Researcher: The target is a Ppx/GppA phosphatase domain-containing protein from Comamonadaceae, possibly just one domain. The site is mostly helical, mixing acidic and hydrophobic residues.

The target sequence is: MHDAIHQSYAAVRRQEPPVTPMVLLHIGEDRTCVAAGRGVEPDQVLILEIGSTRTSNDFFRHNPPSPLEIENAIMVVEDEVTRAREITVGPASLYSTDELVYEIAKMAGCSEDLAVTLTIEQLEKLFDQLAARSEGRPSSQVDIPDDPKFAATLLILREFMHHLQFDDIKFRRKSEPTGNPANDSHRPV

The starting binder, a nanobody, is: QVQLVETGGGLVQAGGSLRLSCATSGFTFSTRNMGWYRQAPGKERELVASISPDGSTDYADSVKGRFTISRDNAKNTISLEMNSLKPDDTAVYYCNIPRLVGRRDRNWGQGTQVTVSS

This is the structural model for those sequences.
């Protein structure tokens, strides 16, 4: 976790020169990692005890999750994400290299570019689809995956951006395509 | 400003009943989902019952069949009828607007204490 977050932070910094403070969010399966810094390495790293698998396993008993299950997950997730206020002071740009963040951006209508930006408004609109599905109402515009890990990641991202007051999150790939793409397979984060 | 005032708690023997009430103001009550939460000592606050504007309800497994949530849109109130109370139901009970459907932070009232003696 700690070494992986430093590598992801460095990968984003190679694409985004350190002229502004940066926060990197990694929503892992069992833990979520927040790295904040002004330079080429994080100044601080915080581990949150929430994740796509942990949160879905702890709270989601039904598919789709019930409204009560989602709300109780929110109660735990918001307590954890607000711990990150201690390392995310002042204006900063929020980034992630997570595949699931990229998938959320695609479902929210972002382009399929190598670099995408997901706004809080787009995220909330997608979260409304999860809420409607949990209440038994059909989605009329966007189908979200019925994967509980997707739902948990969406929930964690929503609470993080809301409580830490980020208007958007920028997705960047951990490694860019090289000048020799025939030899490169996709390298997951 | 949103105000939520919980009443109706008390001390009751196991197997007993209580009826909680929540008076609300500062928002358009009739269009909002509402919920009852509880927090036992040393535990996280949890949603135990919710009710939609159209009257649809949802309950935690631990209270299903024993608790009934209801709403009165004319009085801007919700209620929780609690029957067959168990010592495990001992908690401070709160009402609020679930964040599932709201975009704002929740402001918690003082709650109402329910104590179930064995």
């Amino acid at each position: 976790m700690h070494d992986a977050i430093h590598q992801s932070y460095a990968a984003v910094r190679r694409q985004e020169p350190p002229v502004t403070p940066m926060v990197l969010l990694h929503i892992g399966e069992d833990r979520t990692c927040v790295a904040a810094g002004r330079g080429v390495e994080p100044d601080q790293v915080l581990i949150l005890e929430i994740g796509s698998t942990r949160t879905s396993n702890d709270f989601f008993r039904h598919n789709p999750p019930s409204p009560l299950e989602i709300e109780n997950a929110i109660m735990v997730v918001e307590d954890e994400v607000t711990r990150a206020r201690e390392i995310t002071v002042g204006p900063a740009s929020l980034y992630s290299t997570d595949e699931l963040v990229y998938e959320i951006a695609k479902m929210a209508g972002c382009s399929e570019d190598l670099a995408v930006t997901l706004t809080i408004e787009q995220l909330e609109k997608l979260f409304d689809q999860l809420a409607a599905r949990s209440e038994g109402r059909p989605s009329s515009q966007v189908d979200i995956p019925d994967d509980p890990k997707f739902a948990a990641t969406l929930l964690i991202l929503r609470e993080f951006m809301h409580h830490l007051q980020f208007d958007d999150i920028k997705f960047r790939r951990k490694s860019e395509p090289t000048g020799n793409p025939a030899n490169d397979s996709h390298r997951p984060v | 400003q949103v105000q939520l005032v919980e009443t109706g708690g008390g001390l009751v023997q196991a197997g007993g009943s209580l009826r909680l009430s929540c008076a609300t103001s500062g928002f358009t009550f009739s269009t909002r989902n509402m919920g009852w939460y509880r927090q036992a000592p040393g535990k996280e606050r949890e949603l135990v019952a919710s009710i939609s504007p159209d009257g649809s309800t949802d309950y935690a497994d631990s209270v299903k069949g024993r608790f009934t949530i209801s709403r009165d849109n004319a009085k801007n109130t919700i209620s929780l009828e609690m029957n067959s109370l168990k010592p495990d139901d001992t908690a401070v009970y709160y009402c609020n607007i679930p964040r599932l459907v709201g975009r704002r932070d929740r402001n918690w009232g003082q709650g109402t204490q329910v104590t179930v003696s064995s």

Modeller: All structures and outcomes here are computed, with nothing measured in a lab. Numbering is sequential along each chain, not an antibody scheme. Edited residues are the binder's, and their contact partners the target's. Each mutant is made from and compared with the incumbent, the best design so far.

Researcher: In CDR3, Asp105 hydrogen-bonds to His162. Which binds more tightly, p.Asp105Gln or the incumbent?

Modeller: The incumbent, by prediction. Gln105 finds no steady contact, suggesting that the short carboxylate suits this histidine better.

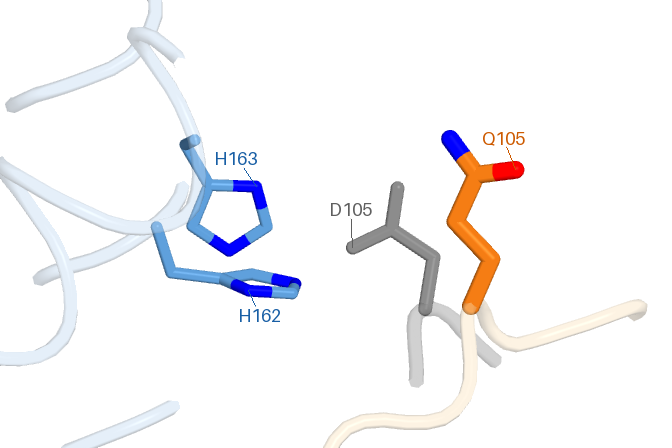
p.Asp105Gln by His162 and His163, with the old side chain gray, the new orange and target residues blue. Only one of the repeated predictions is pictured each time, with dashes for its possible hydrogen bonds; a bond that most other predictions lack is treated as absent in the text.

Researcher: Also in CDR3, Pro98 rests against Glu71, Arg99 forms salt bridges with Glu124 and Glu159, and Arg103 with Glu124 and Asp128. Do p.Pro98Ser, p.Arg99Tyr and p.Arg103Lys destabilize the association?

Modeller: Yes, greatly, in the prediction. No reliable binding arrangement emerges. Losing charge and loop rigidity could both matter.

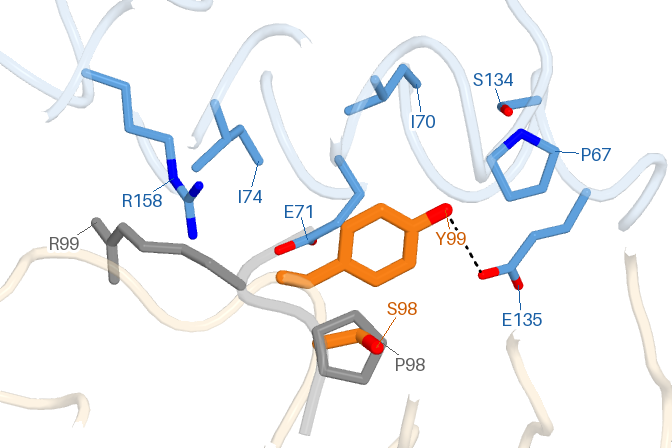
p.Arg99Tyr and p.Pro98Ser by Glu71, Ile74 and Arg158.

Researcher: CDR2's Asp58 hydrogen-bonds to Leu68's backbone, while CDR3's Leu100 sits against Pro67, Ile70, Phe127 and Ala131. Would p.Asp58Tyr with p.Leu100Phe bind any differently?

Modeller: Yes, more strongly, as modelled, so both carry forward. Each ring contacts Pro67 and Glu135, and Tyr58 hydrogen-bonds to Glu135's backbone. Either could supply the gain.

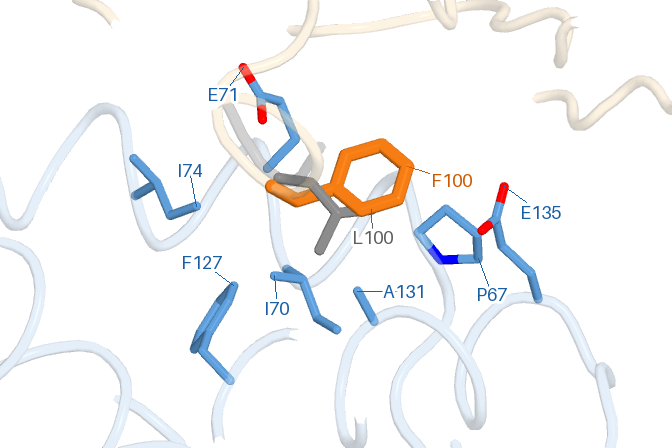
p.Leu100Phe by Pro67, Ile70 and Glu135.

Researcher: CDR2's Ser52 grazes Glu135, which both those rings touch. Do p.Ser52Asn, p.Tyr58Glu and p.Phe100Ile make a better binder?

Modeller: They are predicted to, and this mutant becomes the incumbent. Asn52 has no steady partner, Glu58 hydrogen-bonds to Ser66 and Leu68's backbone, and Ile100 nestles against Pro67, Ile70 and Ala131. Polar anchoring and compact hydrophobic packing may both help.

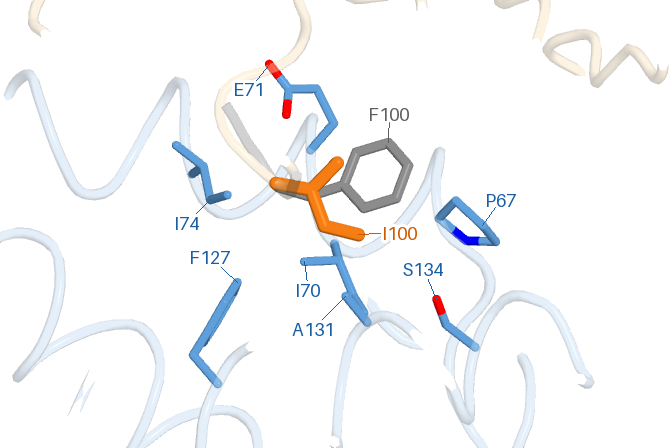
p.Phe100Ile by Pro67, Ile70 and Ala131.

Researcher: Pro98 leans on Glu71, and Ile100 covers that hydrophobic patch. Would ordering p.Pro98His with p.Ile100Leu give me a better binder?

Modeller: No, a far worse one is predicted. Both positions keep their partners, but the binder's Arg99 loses its Glu124 salt bridge. Leucine sat here originally, so I suspect that replacing proline unsettles the loop.

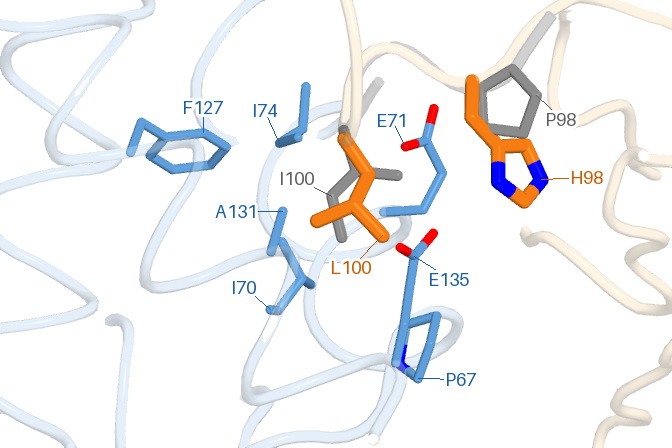
p.Ile100Leu and p.Pro98His by Pro67, Ile70 and Glu71.

Researcher: Glu58 holds Ser66 and Leu68, Ile100 the patch, and Asp105 His162. Should I prioritize p.Glu58Asp, p.Ile100Phe and p.Asp105Gly together?

Modeller: No, predicted binding falls. Phe100 spreads onto Ser134 and Glu135, but the shorter Asp58 and Gly105 give up their positions' hydrogen bonds, which may outweigh the extra packing.

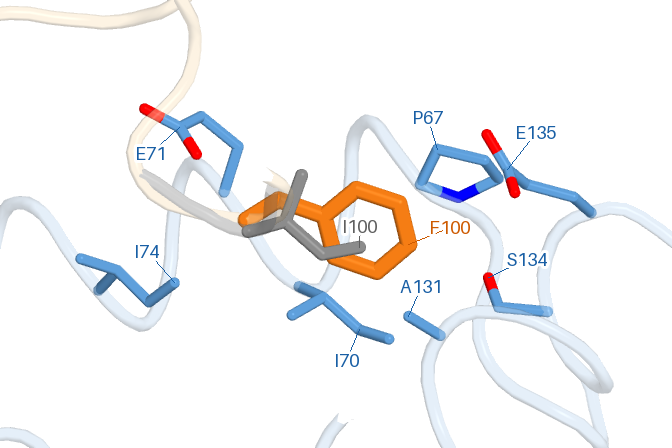
p.Ile100Phe by Pro67, Ser134 and Glu135.

Researcher: CDR2's Asp54 has no steady contact, and CDR3's Gly102 makes a backbone hydrogen bond with Arg158. Which binds more tightly, p.Asp54Gly with p.Gly102Ser or the incumbent?

Modeller: Neither; the predictions look equivalent, and the incumbent stays. Gly54 remains uninvolved, and Ser102 keeps a bond that needs no particular side chain.

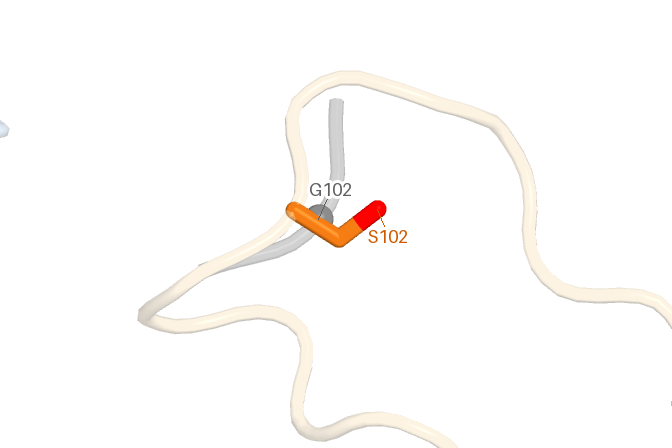
p.Gly102Ser, with no target residue near enough to draw.

Researcher: Gly102 bonds to Arg158, and CDR3's Arg106 forms salt bridges with Glu71 and Glu78. Does p.Gly102Ser with p.Arg106Leu make the association less stable?

Modeller: Yes, much less, as computed. Ser102 only brushes Arg158 and Leu106 only brushes Glu71, while the binder's Arg99 loses its salt bridges. Serine was just tolerated, which implicates removing positive charge beside the glutamates.

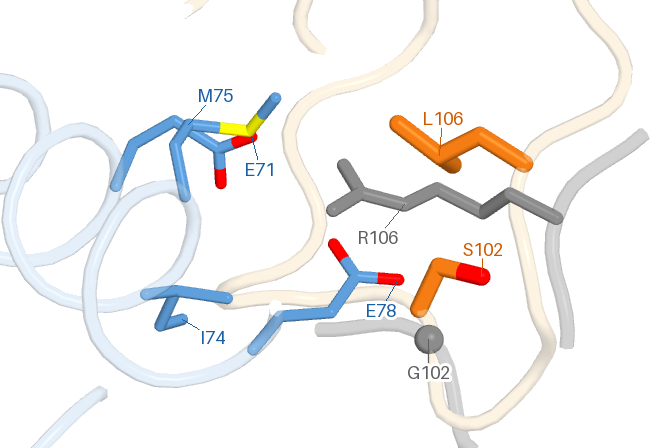
p.Arg106Leu and p.Gly102Ser with Glu71 and Glu78.

Researcher: Glu58 anchors to Ser66 and Leu68. Ile100, besides packing, bonds through its backbone to Glu71. Would p.Glu58Ala with p.Ile100Pro change binding?

Modeller: Yes, it is predicted to be far weaker. The binder shifts, Ala58 scarcely reaches Leu68, and Pro100 leaves the patch for a backbone bond with Arg158. Proline lacks an amide hydrogen, plausibly costing the Glu71 bond.

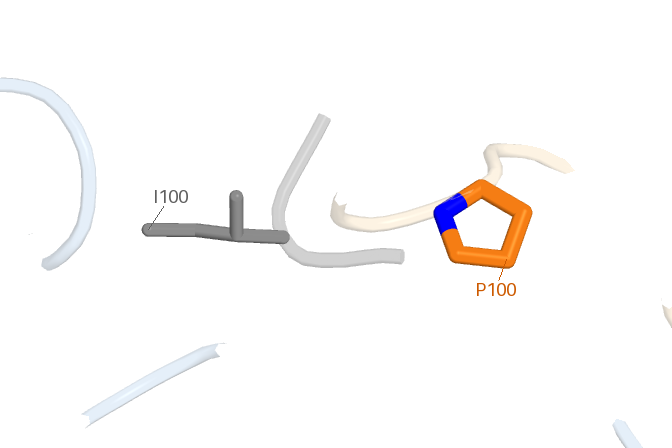
p.Ile100Pro, with the old binder overlaid on the new pose and no target residue near enough to draw.

Researcher: At those same contacts, do p.Glu58Met and p.Ile100Gln make a better binder?

Modeller: No, a much worse one, by prediction. Met58 lies against Pro67 and Leu68 without hydrogen bonds, and Gln100 merely skims the patch. A polar amide probably suits that greasy surface poorly, though either edit could hurt.

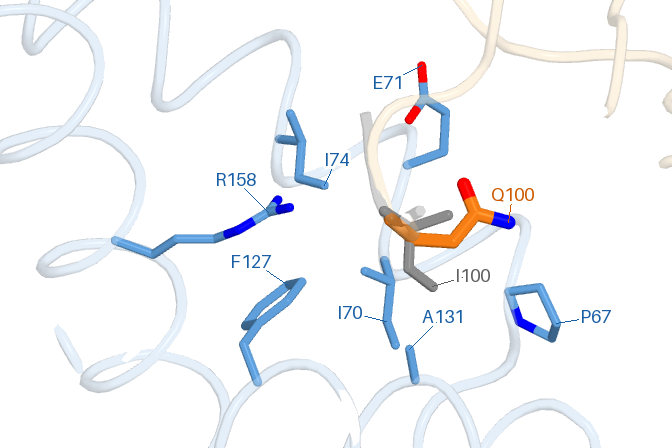
p.Ile100Gln by Pro67, Ile70 and Phe127.

Researcher: Arg103 pairs with Glu124 and Asp128, and both its backbone and Asp105 bond to His162. Would ordering p.Arg103Ile with p.Asp105Trp get me an improvement?

Modeller: No, expect a worse binder. Ile103 just grazes Arg158, and Trp105 settles against Gln165. Hydrophobic bulk apparently cannot replace the polar contacts.

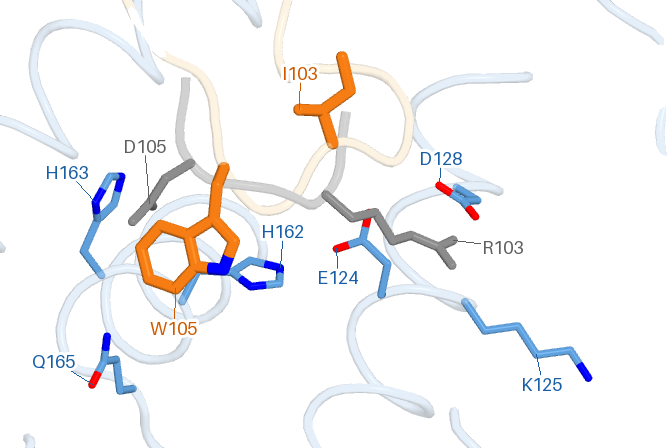
p.Arg103Ile and p.Asp105Trp by Glu124, Asp128, His162 and Gln165.

Researcher: Glu58 bonds to Ser66 and Leu68, and Arg103 to Glu124, Asp128 and His162. Should I prioritize p.Glu58Tyr with p.Arg103Lys?

Modeller: No, modelled binding drops. Tyr58 trades hydrogen bonds for packing on Pro67, Leu68 and Glu135. Lys103 keeps the salt bridges but loses His162 and approaches the like-charged Arg158. Either change might be responsible.

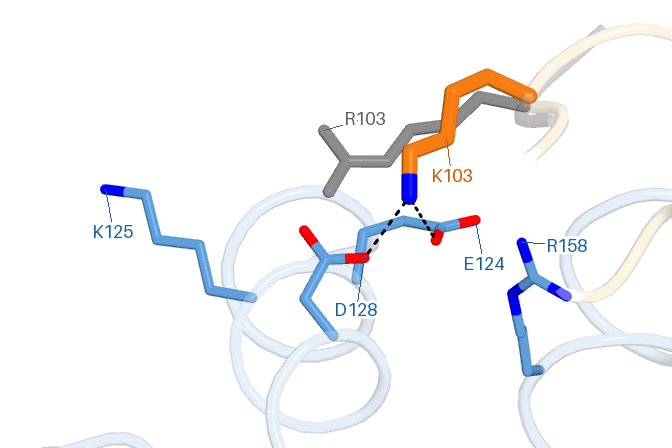
p.Arg103Lys by Glu124, Asp128 and Arg158.

Researcher: CDR2's Tyr59 brushes Leu68, CDR3's Arg104 brushes His162, and Arg106 bridges Glu71 and Glu78. Which binds more tightly, the incumbent or p.Tyr59Gln, p.Arg104Pro and p.Arg106Lys combined?

Modeller: The prediction favors the incumbent. Gln59 still brushes Leu68, Pro104 has no steady contact, and Lys106 keeps only Glu71. Arginine's broader head may span the glutamates better, though proline could also distort the loop.

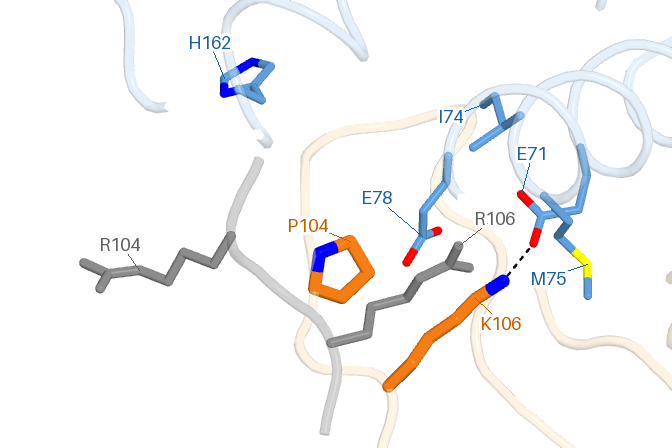
p.Arg106Lys and p.Arg104Pro by Glu71, Glu78 and His162.

Researcher: Arg99 pairs with Glu124 and Glu159 and lies against Ile74 and His162, Asp105's partner. Do p.Arg99Tyr and p.Asp105Asn destabilize the association?

Modeller: Yes, severely, as modelled. The binder shifts, Tyr99 takes the patch that the binder's Ile100 occupied, and Asn105 loses His162. The uncharged ring seems to pull the loop out of register.

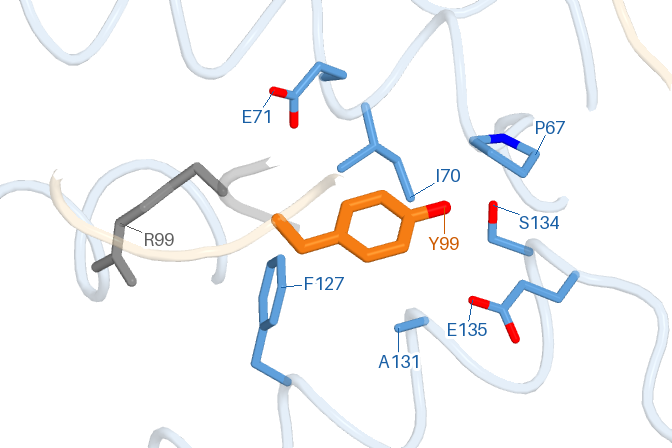
p.Arg99Tyr by Pro67, Ile70, Phe127 and Ala131.

Researcher: Arg99 also makes backbone hydrogen bonds with Glu71 and Arg158. Would p.Arg99Pro alone bind any differently?

Modeller: Yes, far more weakly, by prediction. Pro99 hardly reaches Glu71 and Glu135, and neighboring binder residues lose contacts too. Arginine's charge and backbone bonding probably position the loop together.

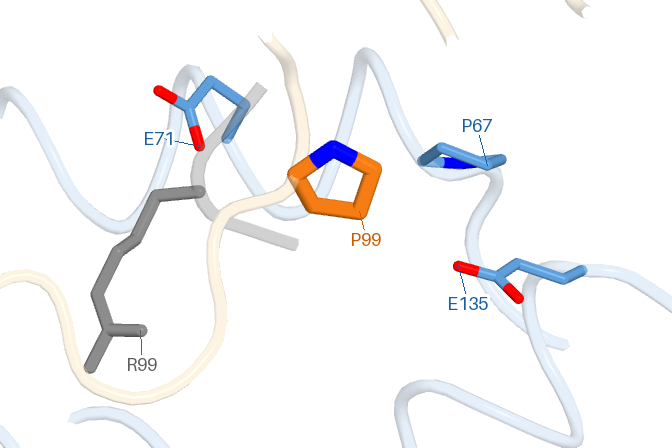
p.Arg99Pro by Pro67, Glu71 and Glu135, with the old binder overlaid on the new pose.

Researcher: Gly102 has its backbone bond with Arg158. Does p.Gly102Tyr make a better binder?

Modeller: It does in the prediction, and it carries forward. Tyr102 only grazes Arg158 and loses that bond, so the contacts don't explain the gain.

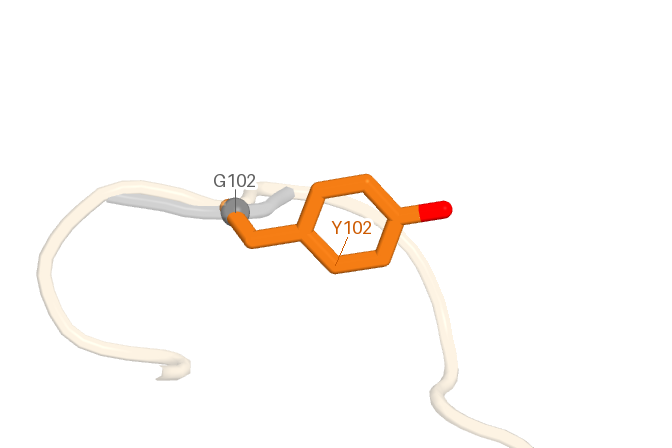
p.Gly102Tyr, with no target residue near enough to draw.

Researcher: Arg99 pairs with Glu124 and Glu159, and Arg106 with Glu71 and Glu78. Would ordering p.Arg99Tyr with p.Arg106Tyr give me a better binder?

Modeller: No, a far worse one is expected. The binder shifts, Tyr99 again moves onto the hydrophobic patch, and Tyr106 has no steady partner. Neutral rings presumably cannot satisfy these acidic residues.

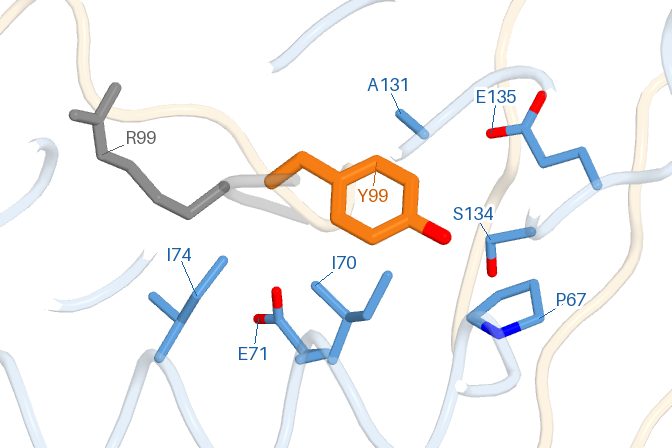
p.Arg99Tyr by Pro67, Ile70 and Ala131.

Researcher: Which design is best overall?

Modeller: The one carrying p.Ser52Asn, p.Asp58Glu, p.Leu100Ile and p.Gly102Tyr. Its interface is confidently modelled, and its predicted binding is far better than the start's.

Its sequence is: QVQLVETGGGLVQAGGSLRLSCATSGFTFSTRNMGWYRQAPGKERELVASINPDGSTEYADSVKGRFTISRDNAKNTISLEMNSLKPDDTAVYYCNIPRIVYRRDRNWGQGTQVTVSS

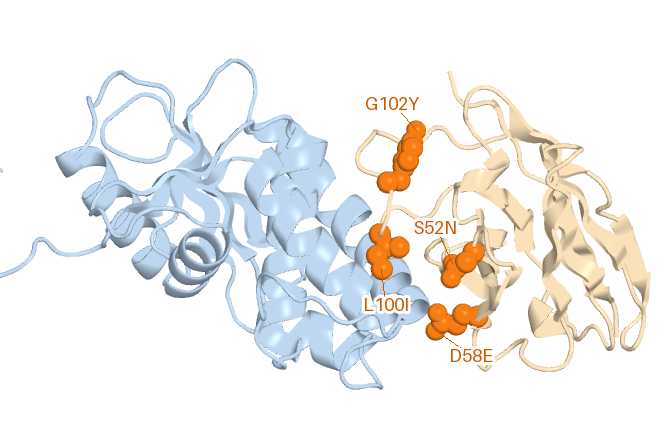
The final complex, with the target pale blue, the binder pale orange and side chains differing from the start as orange spheres.

Researcher: What does this target want from a binder?

Modeller: The predictions favor CDR3 arginines facing its acids: Arg99 toward Glu124 and Glu159, Arg103 toward Glu124 and Asp128, and Arg106 toward Glu71 and Glu78. Binder position 100 suits a hydrophobic side chain against Pro67, Ile70 and Ala131, with a backbone free to bond to Glu71. Glu58 suits Ser66 and Leu68, Asp105 suits His162, and tyrosine is favored at 102 for unclear reasons. The unedited framework residues Tyr37, Arg45, Leu47 and Trp108 cover the target's Leu68, Glu71 and Met75.

The predictions argue against replacing Pro98 or those arginines, even with lysine, and against proline or glutamine at 100. Most of that evidence comes from combined edits; among those positions, only Arg99 is changed alone.